# Class F sortase minibinder: reading the interface one mutation at a time

The target is the class F sortase from a Chloroflexota bacterium, and the binder is a 94-residue minibinder.

Target sequence: MAERYRAARRRFLRAAVATVAGIGLAGPWMAWAEDEPVDPSATTPPTEPEPERDTVTEVAGPPVFTPSGVPPMALAIPSLGVDARITGVGQDEEGAMAAPTNPDEVAWYTLGPGMGVGGNVVFAGHIDWGGRLRVFSRLHTLDAGDAVLVVDAAGNGYQYVIEWSRWVRADGAPVEEIFAQSSAPTLTLITCGGEYRPETREYLDRLIVRARGA

Starting binder, the first parent sequence: MKFTLDQVKISEIEFKSDDEIKVKALFFDDDGDYYVVPIRFNVEVDDENDSFIVSIPKKKGIEVILKENFGISIDELVEKVKEALEKIIEEEEQ

Structure prediction before any mutation:
Amino acid sequence: MAERYRAARRRFLRAAVATVAGIGLAGPWMAWAEDEPVDPSATTPPTEPEPERDTVTEVAGPPVFTPSGVPPMALAIPSLGVDARITGVGQDEEGAMAAPTNPDEVAWYTLGPGMGVGGNVVFAGHIDWGGRLRVFSRLHTLDAGDAVLVVDAAGNGYQYVIEWSRWVRADGAPVEEIFAQSSAPTLTLITCGGEYRPETREYLDRLIVRARGA
Amino acid sequence: MKFTLDQVKISEIEFKSDDEIKVKALFFDDDGDYYVVPIRFNVEVDDENDSFIVSIPKKKGIEVILKENFGISIDELVEKVKEALEKIIEEEEQ
């Protein structure tokens, strides 16, 4: 076993991923689960989704809270080399969290908690835009325990540690879980996909990453 | 959230260095959806027993993440990881 393990280690050490046989997985994470980035520029921008107006309306998009805490100003993820400005966003015309208009910035949901008051602070960012990888392109490569750092408008710093991630369908996102409030300080990261072509099925999903205050 | 051990699967193992692996632990809920917890483990070769030893993650707070989010101990997960490594090694010989 010892030498057999060493042989397997040598074979896979150059960043190859060994898949465990007998795991029945379906979904987009297979395209994003490898350490190798998928090149989204190989496809045309995604087509606009069909309207699921009743589904989006019934879930009502994110909850609306009384403004609280200090607005966040910058977000960093050292393990990914992310260092981005934060811009506040509310809800779009469909009642969903609006996407960041600058693809290199992180969006903060302004109708939820800010910094320093506990609860679940929610951020969104693009995977790609204009044929280039953007601020949250490598979010799927995070390890549990990796740091997320936030600086607020008053200059205070906050640290969170990554706990888990989950792929969800964009047209059926579990809004109640994503925006759930907690007595423990909580941070949520969401990828915002760009346009895509249906033939490749890229960007039908969102990655949700949860972190806990350290 | 509380998961039983049979709801936990190891999907992928990445060999990061001579003594470190990264695994994706999947925690399946009752609806068949799952959470991904990407964790690094140490692996030491035990030549005396012709085996290998999978040990506790080096990153702070992993035990808390597993217990508080999923109700799974680190020892339970280590056993799953060892089983997955043995399966990969056996499959590579076929």

Nothing here was measured at the bench: the structures and the binding outcomes alike are computational predictions.

## The second helix

Round 1 carries two mutations on the binder's helix 2, Lys87 to Ser and Ile89 to Tyr. The predicted verdict is an equivalent binder, so the parent sequence stays as it is. Lys87 has no lasting contact with the target, and neither does Ser87. Ile89 rests against the target's Met1, Arg4 and Tyr5, and Tyr89 covers the same three. The likely reason for the tie is that both side chains at 89 are large enough to fill that patch. The binder's Asp18 does lose its packing on the target's Arg9, at no visible cost.

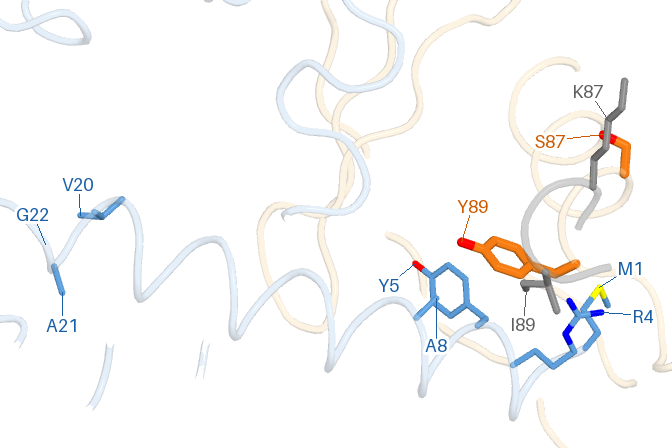
Close-up of Ile89 to Tyr and Lys87 to Ser near the target's Met1, Arg4 and Tyr5, with old side chains gray, new ones orange and target residues blue. Throughout, dashed lines are the polar contacts of just the one model drawn; a bond that most other predictions lack is treated as absent in the text.

## Strand 3, helix 1 and the charged contacts

Round 2 pairs Arg40 to Leu, on strand 3, with Asn69 to Tyr, on helix 1. Relative to the parent sequence, predicted binding deteriorates sharply, and both mutations are dropped. In the parent, Arg40 packs on the target's Asp143 and forms a salt bridge with it, while Asn69 hydrogen-bonds to the target's Glu163. The model can't place the mutant reliably, so there are no new contacts to read. Leu has no charge to offer Asp143, which probably hurts, but this pair can't say how the blame divides.

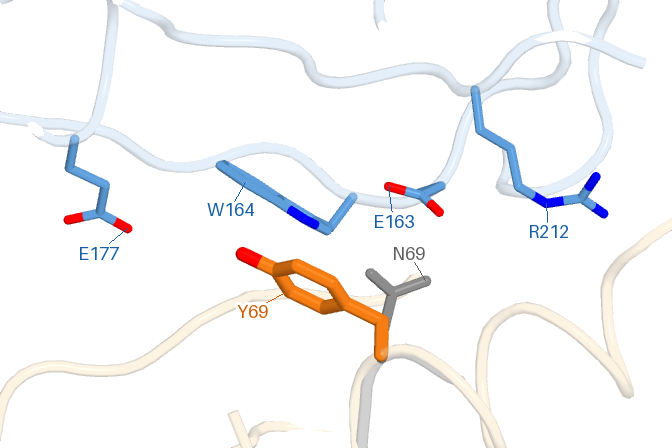
Close-up of Asn69 to Tyr, with the target's Glu163, Trp164, Glu177 and Arg212.

Round 3 changes Lys9 to Ile on strand 1 and Asn69 to Lys on helix 1. The predicted outcome is a large loss of binding to the target, so the parent sequence stands. Lys9 makes no steady contact with the target, whereas Asn69 has its hydrogen bond to Glu163. On charge alone, a Lys facing Glu163 looks reasonable, so simple electrostatics doesn't explain the result. Again the mutant has no dependable modelled pose, and the two changes can't be separated.

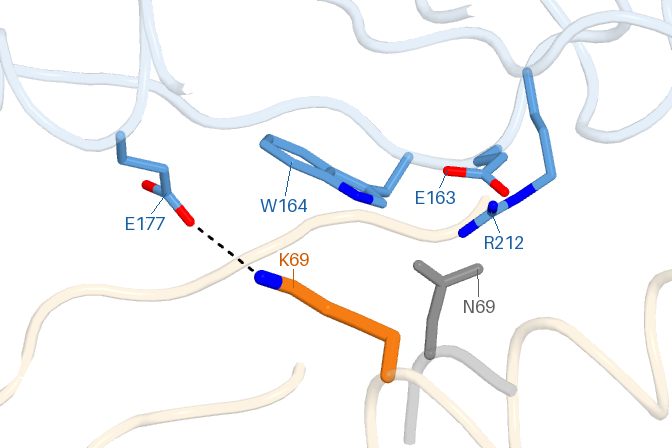
Close-up of Asn69 to Lys, with the target's Glu163, Trp164, Glu177 and Arg212.

In round 4, two changes are made to the binder: Glu14 to Lys on strand 1 and Lys22 to Ile on strand 2. The predicted outcome for binding is a steep decline, and neither is kept. Glu14 doesn't touch the target steadily. Lys22 does real work: its side chain hydrogen-bonds to the backbone of the target's Thr141 and forms a salt bridge with Asp143. Ile can do neither, which is a plausible source of the loss, though Glu14 to Lys may contribute. The mutant's placement on the target is too uncertain to check.

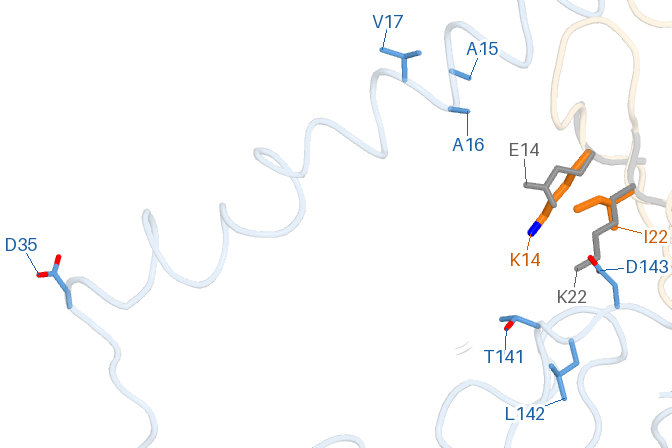
Close-up of Lys22 to Ile and Glu14 to Lys, with the target's Thr141, Leu142 and Asp143 among the residues drawn.

Round 5 is a single mutation on helix 1, Glu68 to Phe. Predicted binding to the target is badly impaired, and the parent sequence keeps its Glu. That Glu68 forms a salt bridge with the target's Arg212. Phe is uncharged and can't replace it, which likely matters here. No trustworthy pose comes out for the mutant, so what Phe68 would touch is unknown, but no second mutation shares the blame.

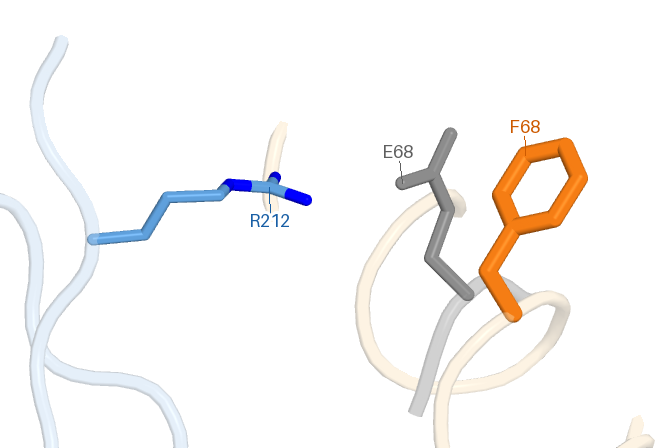
Close-up of Glu68 to Phe, with the target's Arg212.

Round 6 combines Lys59 to Met, in the loop before helix 1, with Asn69 to Trp on that helix. The predicted verdict is a much impaired binder, and the parent sequence is unchanged. Lys59 forms salt bridges with the target's Asp143 and Asp146 and packs on Gly145; Asn69 hydrogen-bonds to Glu163. Met gives up the positive charge that faces two acids, a probable cost. Trp69 may add its own, but the modelled complex is too unsettled to show how.

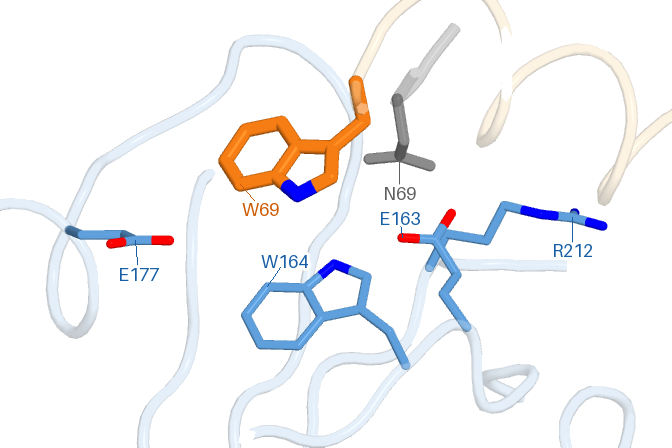
Close-up of Asn69 to Trp, with the target's Glu163, Trp164, Glu177 and Arg212.

Round 7 turns to strand 1 with Lys16 to Leu. Relative to the parent sequence, predicted binding persists essentially unchanged, and the mutation is not carried forward. Lys16 has no steady partner on the target, and Leu16 only grazes the target's Leu13. Elsewhere, the binder's Leu85 picks up packing on Tyr5. With so little at stake at position 16, a tie is unsurprising.

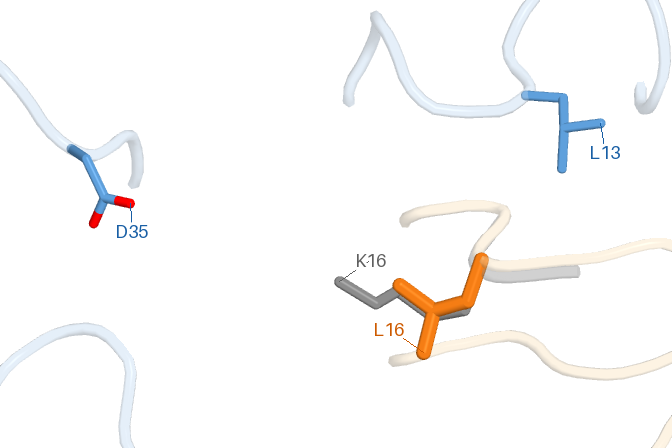
Close-up of Lys16 to Leu, with the target's Leu13 and Asp35.

## The middle strands

Round 8 replaces Val37, on strand 3, with His. The predicted outcome is a large loss of binding to the target, so Val37 stays. In the parent it makes only light contact with the target's Ala144, Glu163 and Trp164. His is bulkier and more polar, which may suit this spot poorly, but such faint contacts don't account for so large a drop. The mutant has no reliable pose to add detail.

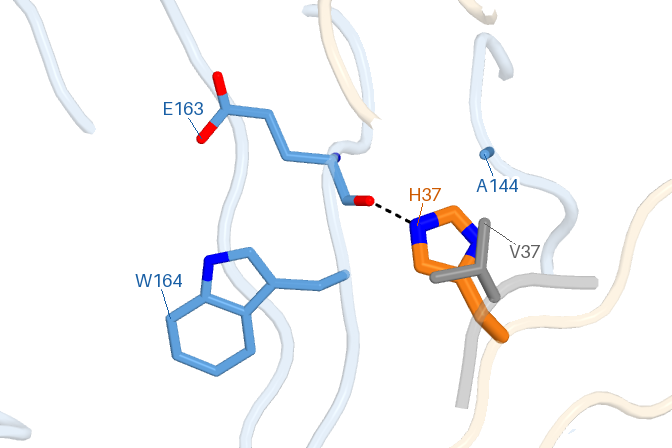
Close-up of Val37 to His, with the target's Ala144, Glu163 and Trp164.

In round 9, two changes are made to the binder: Val37 to Ala on strand 3 and Phe52 to Val on strand 4. The predicted outcome for binding is a steep decline, and the parent sequence is retained. Phe52 packs on the target's Met1 and Tyr5, while Val37 has the light contacts just described. Both replacements are smaller, so lost hydrophobic surface is a fair guess. Which one matters more is unresolved, as the model doesn't settle on a pose.

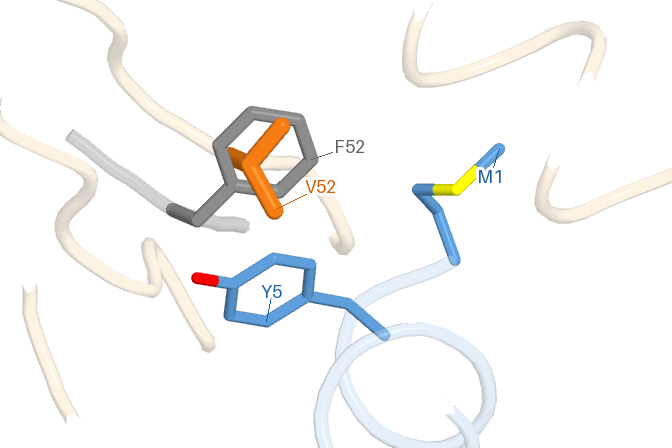
Close-up of Phe52 to Val, with the target's Met1 and Tyr5.

Round 10 tests Asp29 to Ser on strand 2. Predicted binding to the target is preserved, without a gain, so the parent sequence keeps Asp29. That residue forms a salt bridge with the target's Arg166, and Ser29 has no steady contact. The pose shifts, and the binder's Asp33 now packs on Arg166. Asp33 already bridges to Arg166 in the parent, so a second acid nearby may make Asp29 partly redundant.

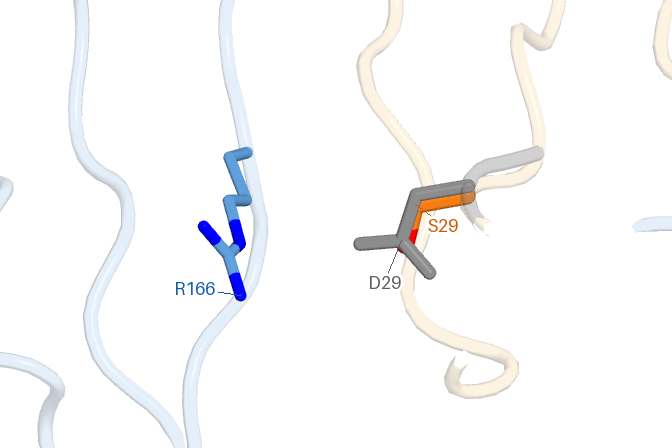
Close-up of Asp29 to Ser, with the target's Arg166.

## Facing the target's N-terminal helix

Round 11 returns to helix 2 with Leu85 to Tyr. The predicted verdict is an improved binder, and Tyr85 joins the parent sequence. Leu85 merely brushes the target's Tyr5; Tyr85 packs on both Tyr5 and Ala8. Its larger aromatic side chain probably covers more of this surface. There is a trade, since the binder's Ile89 loses its packing on Met1 and Tyr5.

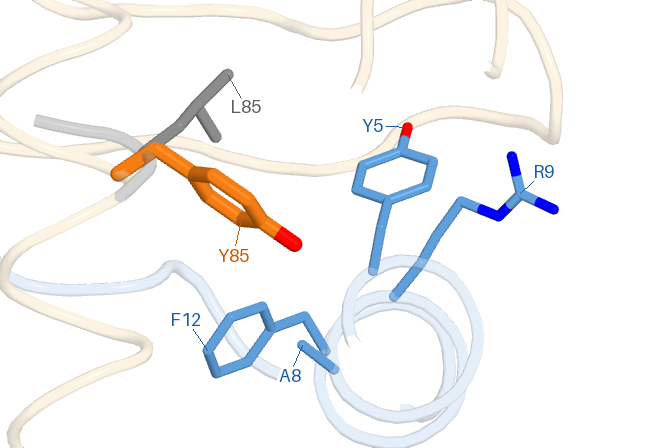
Close-up of Leu85 to Tyr, with the target's Tyr5, Ala8, Arg9 and Phe12.

Round 12 brings Asp18 to Asn, in the loop after strand 1, together with Phe52 to Val on strand 4. Relative to the new parent sequence, predicted binding deteriorates plainly, and neither mutation is kept. Asn18 retains the hydrogen bond its backbone makes to the target's Arg9 but loses the packing there. Val52 no longer reaches Tyr5, and the binder's Phe15 lets go of Tyr5 too. Glu86 gains a hydrogen bond and packing on Tyr5, and Lys87 hydrogen-bonds to the backbone of Ala21. These gains don't offset the damage, perhaps because aromatic packing around Tyr5 is thinner.

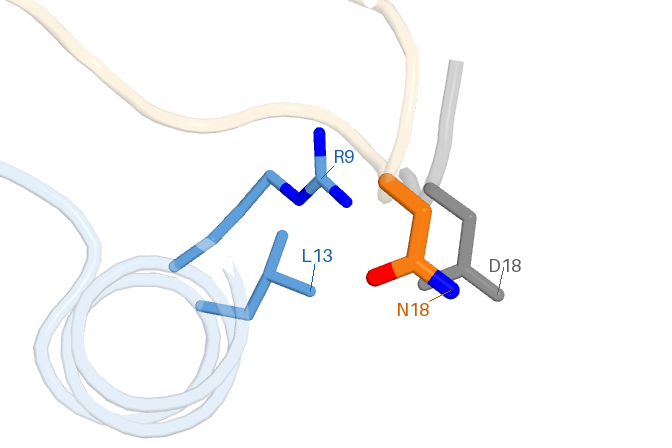
Close-up of Asp18 to Asn, with the target's Arg9 and Leu13.

Round 13 changes Ser11 to Phe on strand 1 and Tyr34 to Trp on strand 3. The predicted outcome is a large loss of binding to the target, and the parent sequence stays. Ser11 pairs backbone to backbone with the target's Val20, and Tyr34 packs on the target's Trp29. Both new side chains are bulkier, so crowding is possible, but the contacts don't prove it. The pose is unreliable and the two effects are tangled.

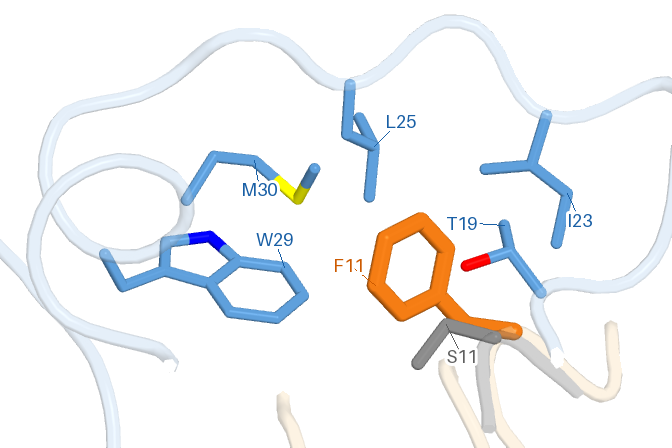
Close-up of Ser11 to Phe, with the target's Thr19, Ile23, Leu25, Trp29 and Met30.

## The charged contacts again

In round 14, two changes are made to the binder: Lys22 to Arg on strand 2 and Glu68 to Asp on helix 1. The predicted outcome for binding is an improvement, and both enter the parent sequence. Arg22 keeps the salt bridge to the target's Asp143, though not the packing, and Asp68 keeps the one to Arg212. Charge is conserved at both sites, which fits binding being retained; the contacts don't show where the extra comes from, or which mutation supplies it.

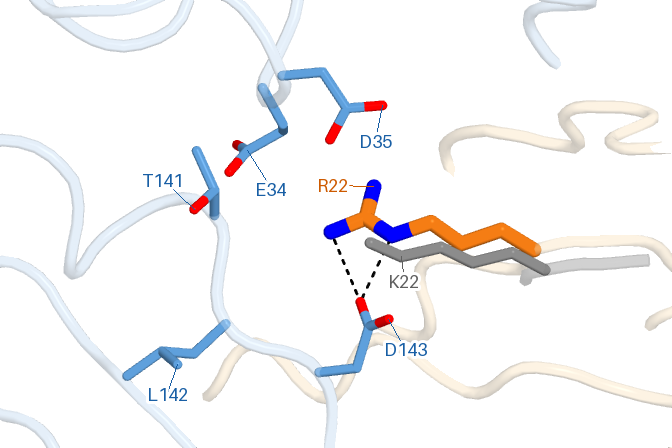
Close-up of Lys22 to Arg, with the target's Thr141, Leu142 and Asp143 among the residues drawn.

Round 15 tries Asn69 to Tyr on its own. Predicted binding to the target is badly impaired, so Asn69 remains. In the current parent, Asn69 hydrogen-bonds to the target's Glu163 and Trp164 and packs on Trp164. Tyr is much larger and probably doesn't fit the same space, although no dependable pose shows this. With no companion mutation, the loss belongs to position 69.

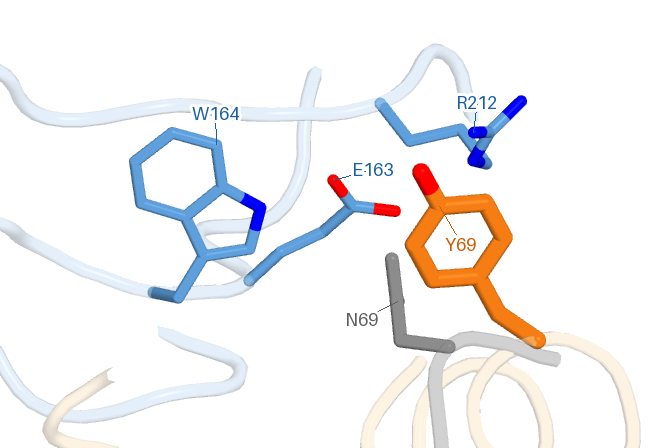
Close-up of Asn69 to Tyr, with the target's Glu163, Trp164 and Arg212.

## From the strand 4 edge to the Asp143 loop

Round 16 joins Asp47 to Gln, in the loop before strand 4, with Ser51 to Phe on that strand. The predicted verdict is an equivalent binder, and the parent sequence is unchanged. Asp47 loses its salt bridge to the target's Arg6 when it becomes Gln. Phe51 only skims Tyr5, much as Ser51 skims Ala2 and Tyr5. The pose shifts and the binder's Glu93 drops its salt bridge to Arg4. Charge pairing at this edge seems to count for little.

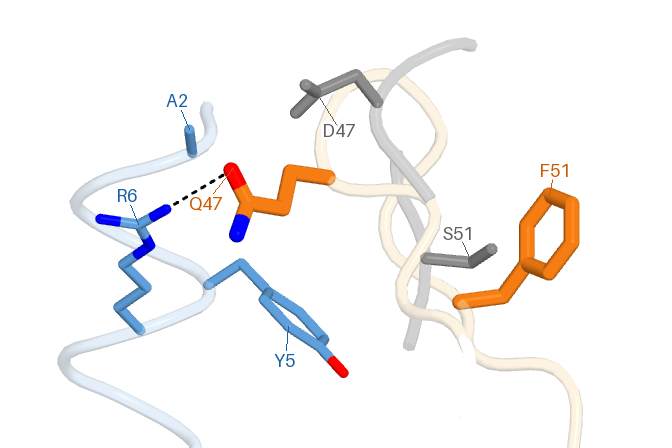
Close-up of Asp47 to Gln and Ser51 to Phe, with the target's Ala2, Tyr5 and Arg6.

Round 17 changes Arg22 to Gln on strand 2 and Lys59 to His in the loop before helix 1. Relative to the parent sequence, predicted binding deteriorates sharply, and both are rejected. Gln22 swaps the salt bridge with the target's Asp143 for a hydrogen bond. His59 has no steady contact, where Lys59 packs on Gly145 and bridges to Asp146. The binder's Val37 also loses its packing on Trp164, while Ile89 gains some on Tyr5. Weaker positive charge opposite these acids is the likely theme, shared between two sites.

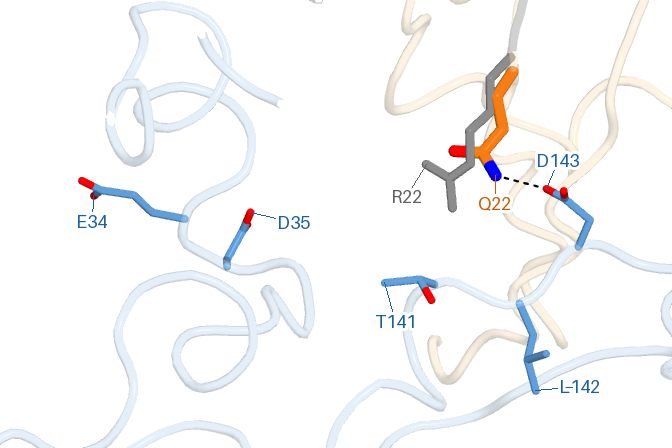
Close-up of Arg22 to Gln, with the target's Thr141, Leu142 and Asp143 among the residues drawn.

Round 18 puts two mutations on strand 3, Asp33 to Glu and Pro38 to Asn. The predicted outcome is a gain in binding to the target, and both are kept. Asn38 holds on to the packing on the target's Asp143 and the backbone pairing with Ala144, and its side chain adds a hydrogen bond to the backbone of Leu142. Pro's side chain can't make such a bond, so this may help. Glu33 now just grazes Arg166 in place of a salt bridge. Arg22 gains a hydrogen bond to the backbone of Thr141, and Glu92 loses its salt bridge to Arg11. The pair isn't separated.

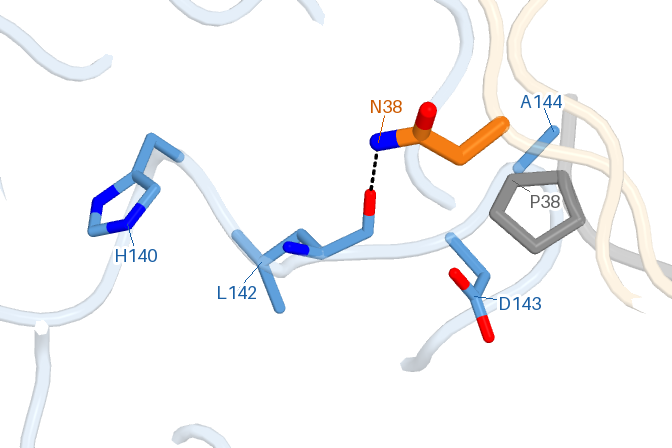
Close-up of Pro38 to Asn, with the target's His140, Leu142, Asp143 and Ala144.

That last parent sequence is the best design overall, predicted to bind far better than the start. It carries Tyr85, Arg22, Asp68, Glu33 and Asn38.

Final binder: MKFTLDQVKISEIEFKSDDEIRVKALFFDDDGEYYVVNIRFNVEVDDENDSFIVSIPKKKGIEVILKDNFGISIDELVEKVKEAYEKIIEEEEQ

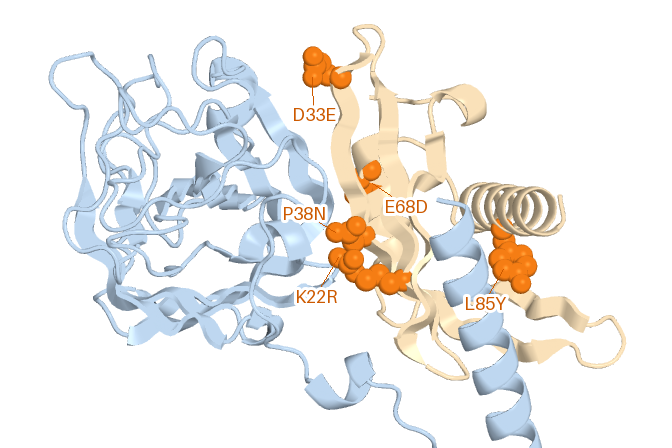
The whole final complex, target pale blue and binder pale orange, with the side chains that differ from the start as orange spheres.

## What this target wants from a binder

The predictions favor positive charge opposite the target's acidic loop, Asp143 to Asp146. Position 22 works as Lys or Arg, while Ile and Gln each sit in a losing pair. Lys59 and Arg40 look worth keeping too, though their replacements were also tested only in company. Next to them, Asn38 is a promising polar choice, with its credit shared with Glu33.

On helix 1, position 68 wants an acid for Arg212: Phe alone fails, and Asp does well in a pair. Keep Asn69 by Glu163 and Trp164. Tyr fails there alone, and Lys and Trp fail in pairs. Keep Val37 as well, since His alone is costly and Ala is suspect. Tyr35, which packs on and hydrogen-bonds to Arg166 and Glu177 in the final model, was never tested.

Against the target's N-terminal helix, the predictions favor broad hydrophobic or aromatic side chains. Tyr85 helps by itself when introduced, though it isn't among the steady contacts of the final model. Phe52 to Val appears in two losing pairs, so trimming it looks risky. Positions 16, 29, 47, 51, 87 and 89 tolerate the changes tried, which makes them poor places to expect large gains from similar swaps.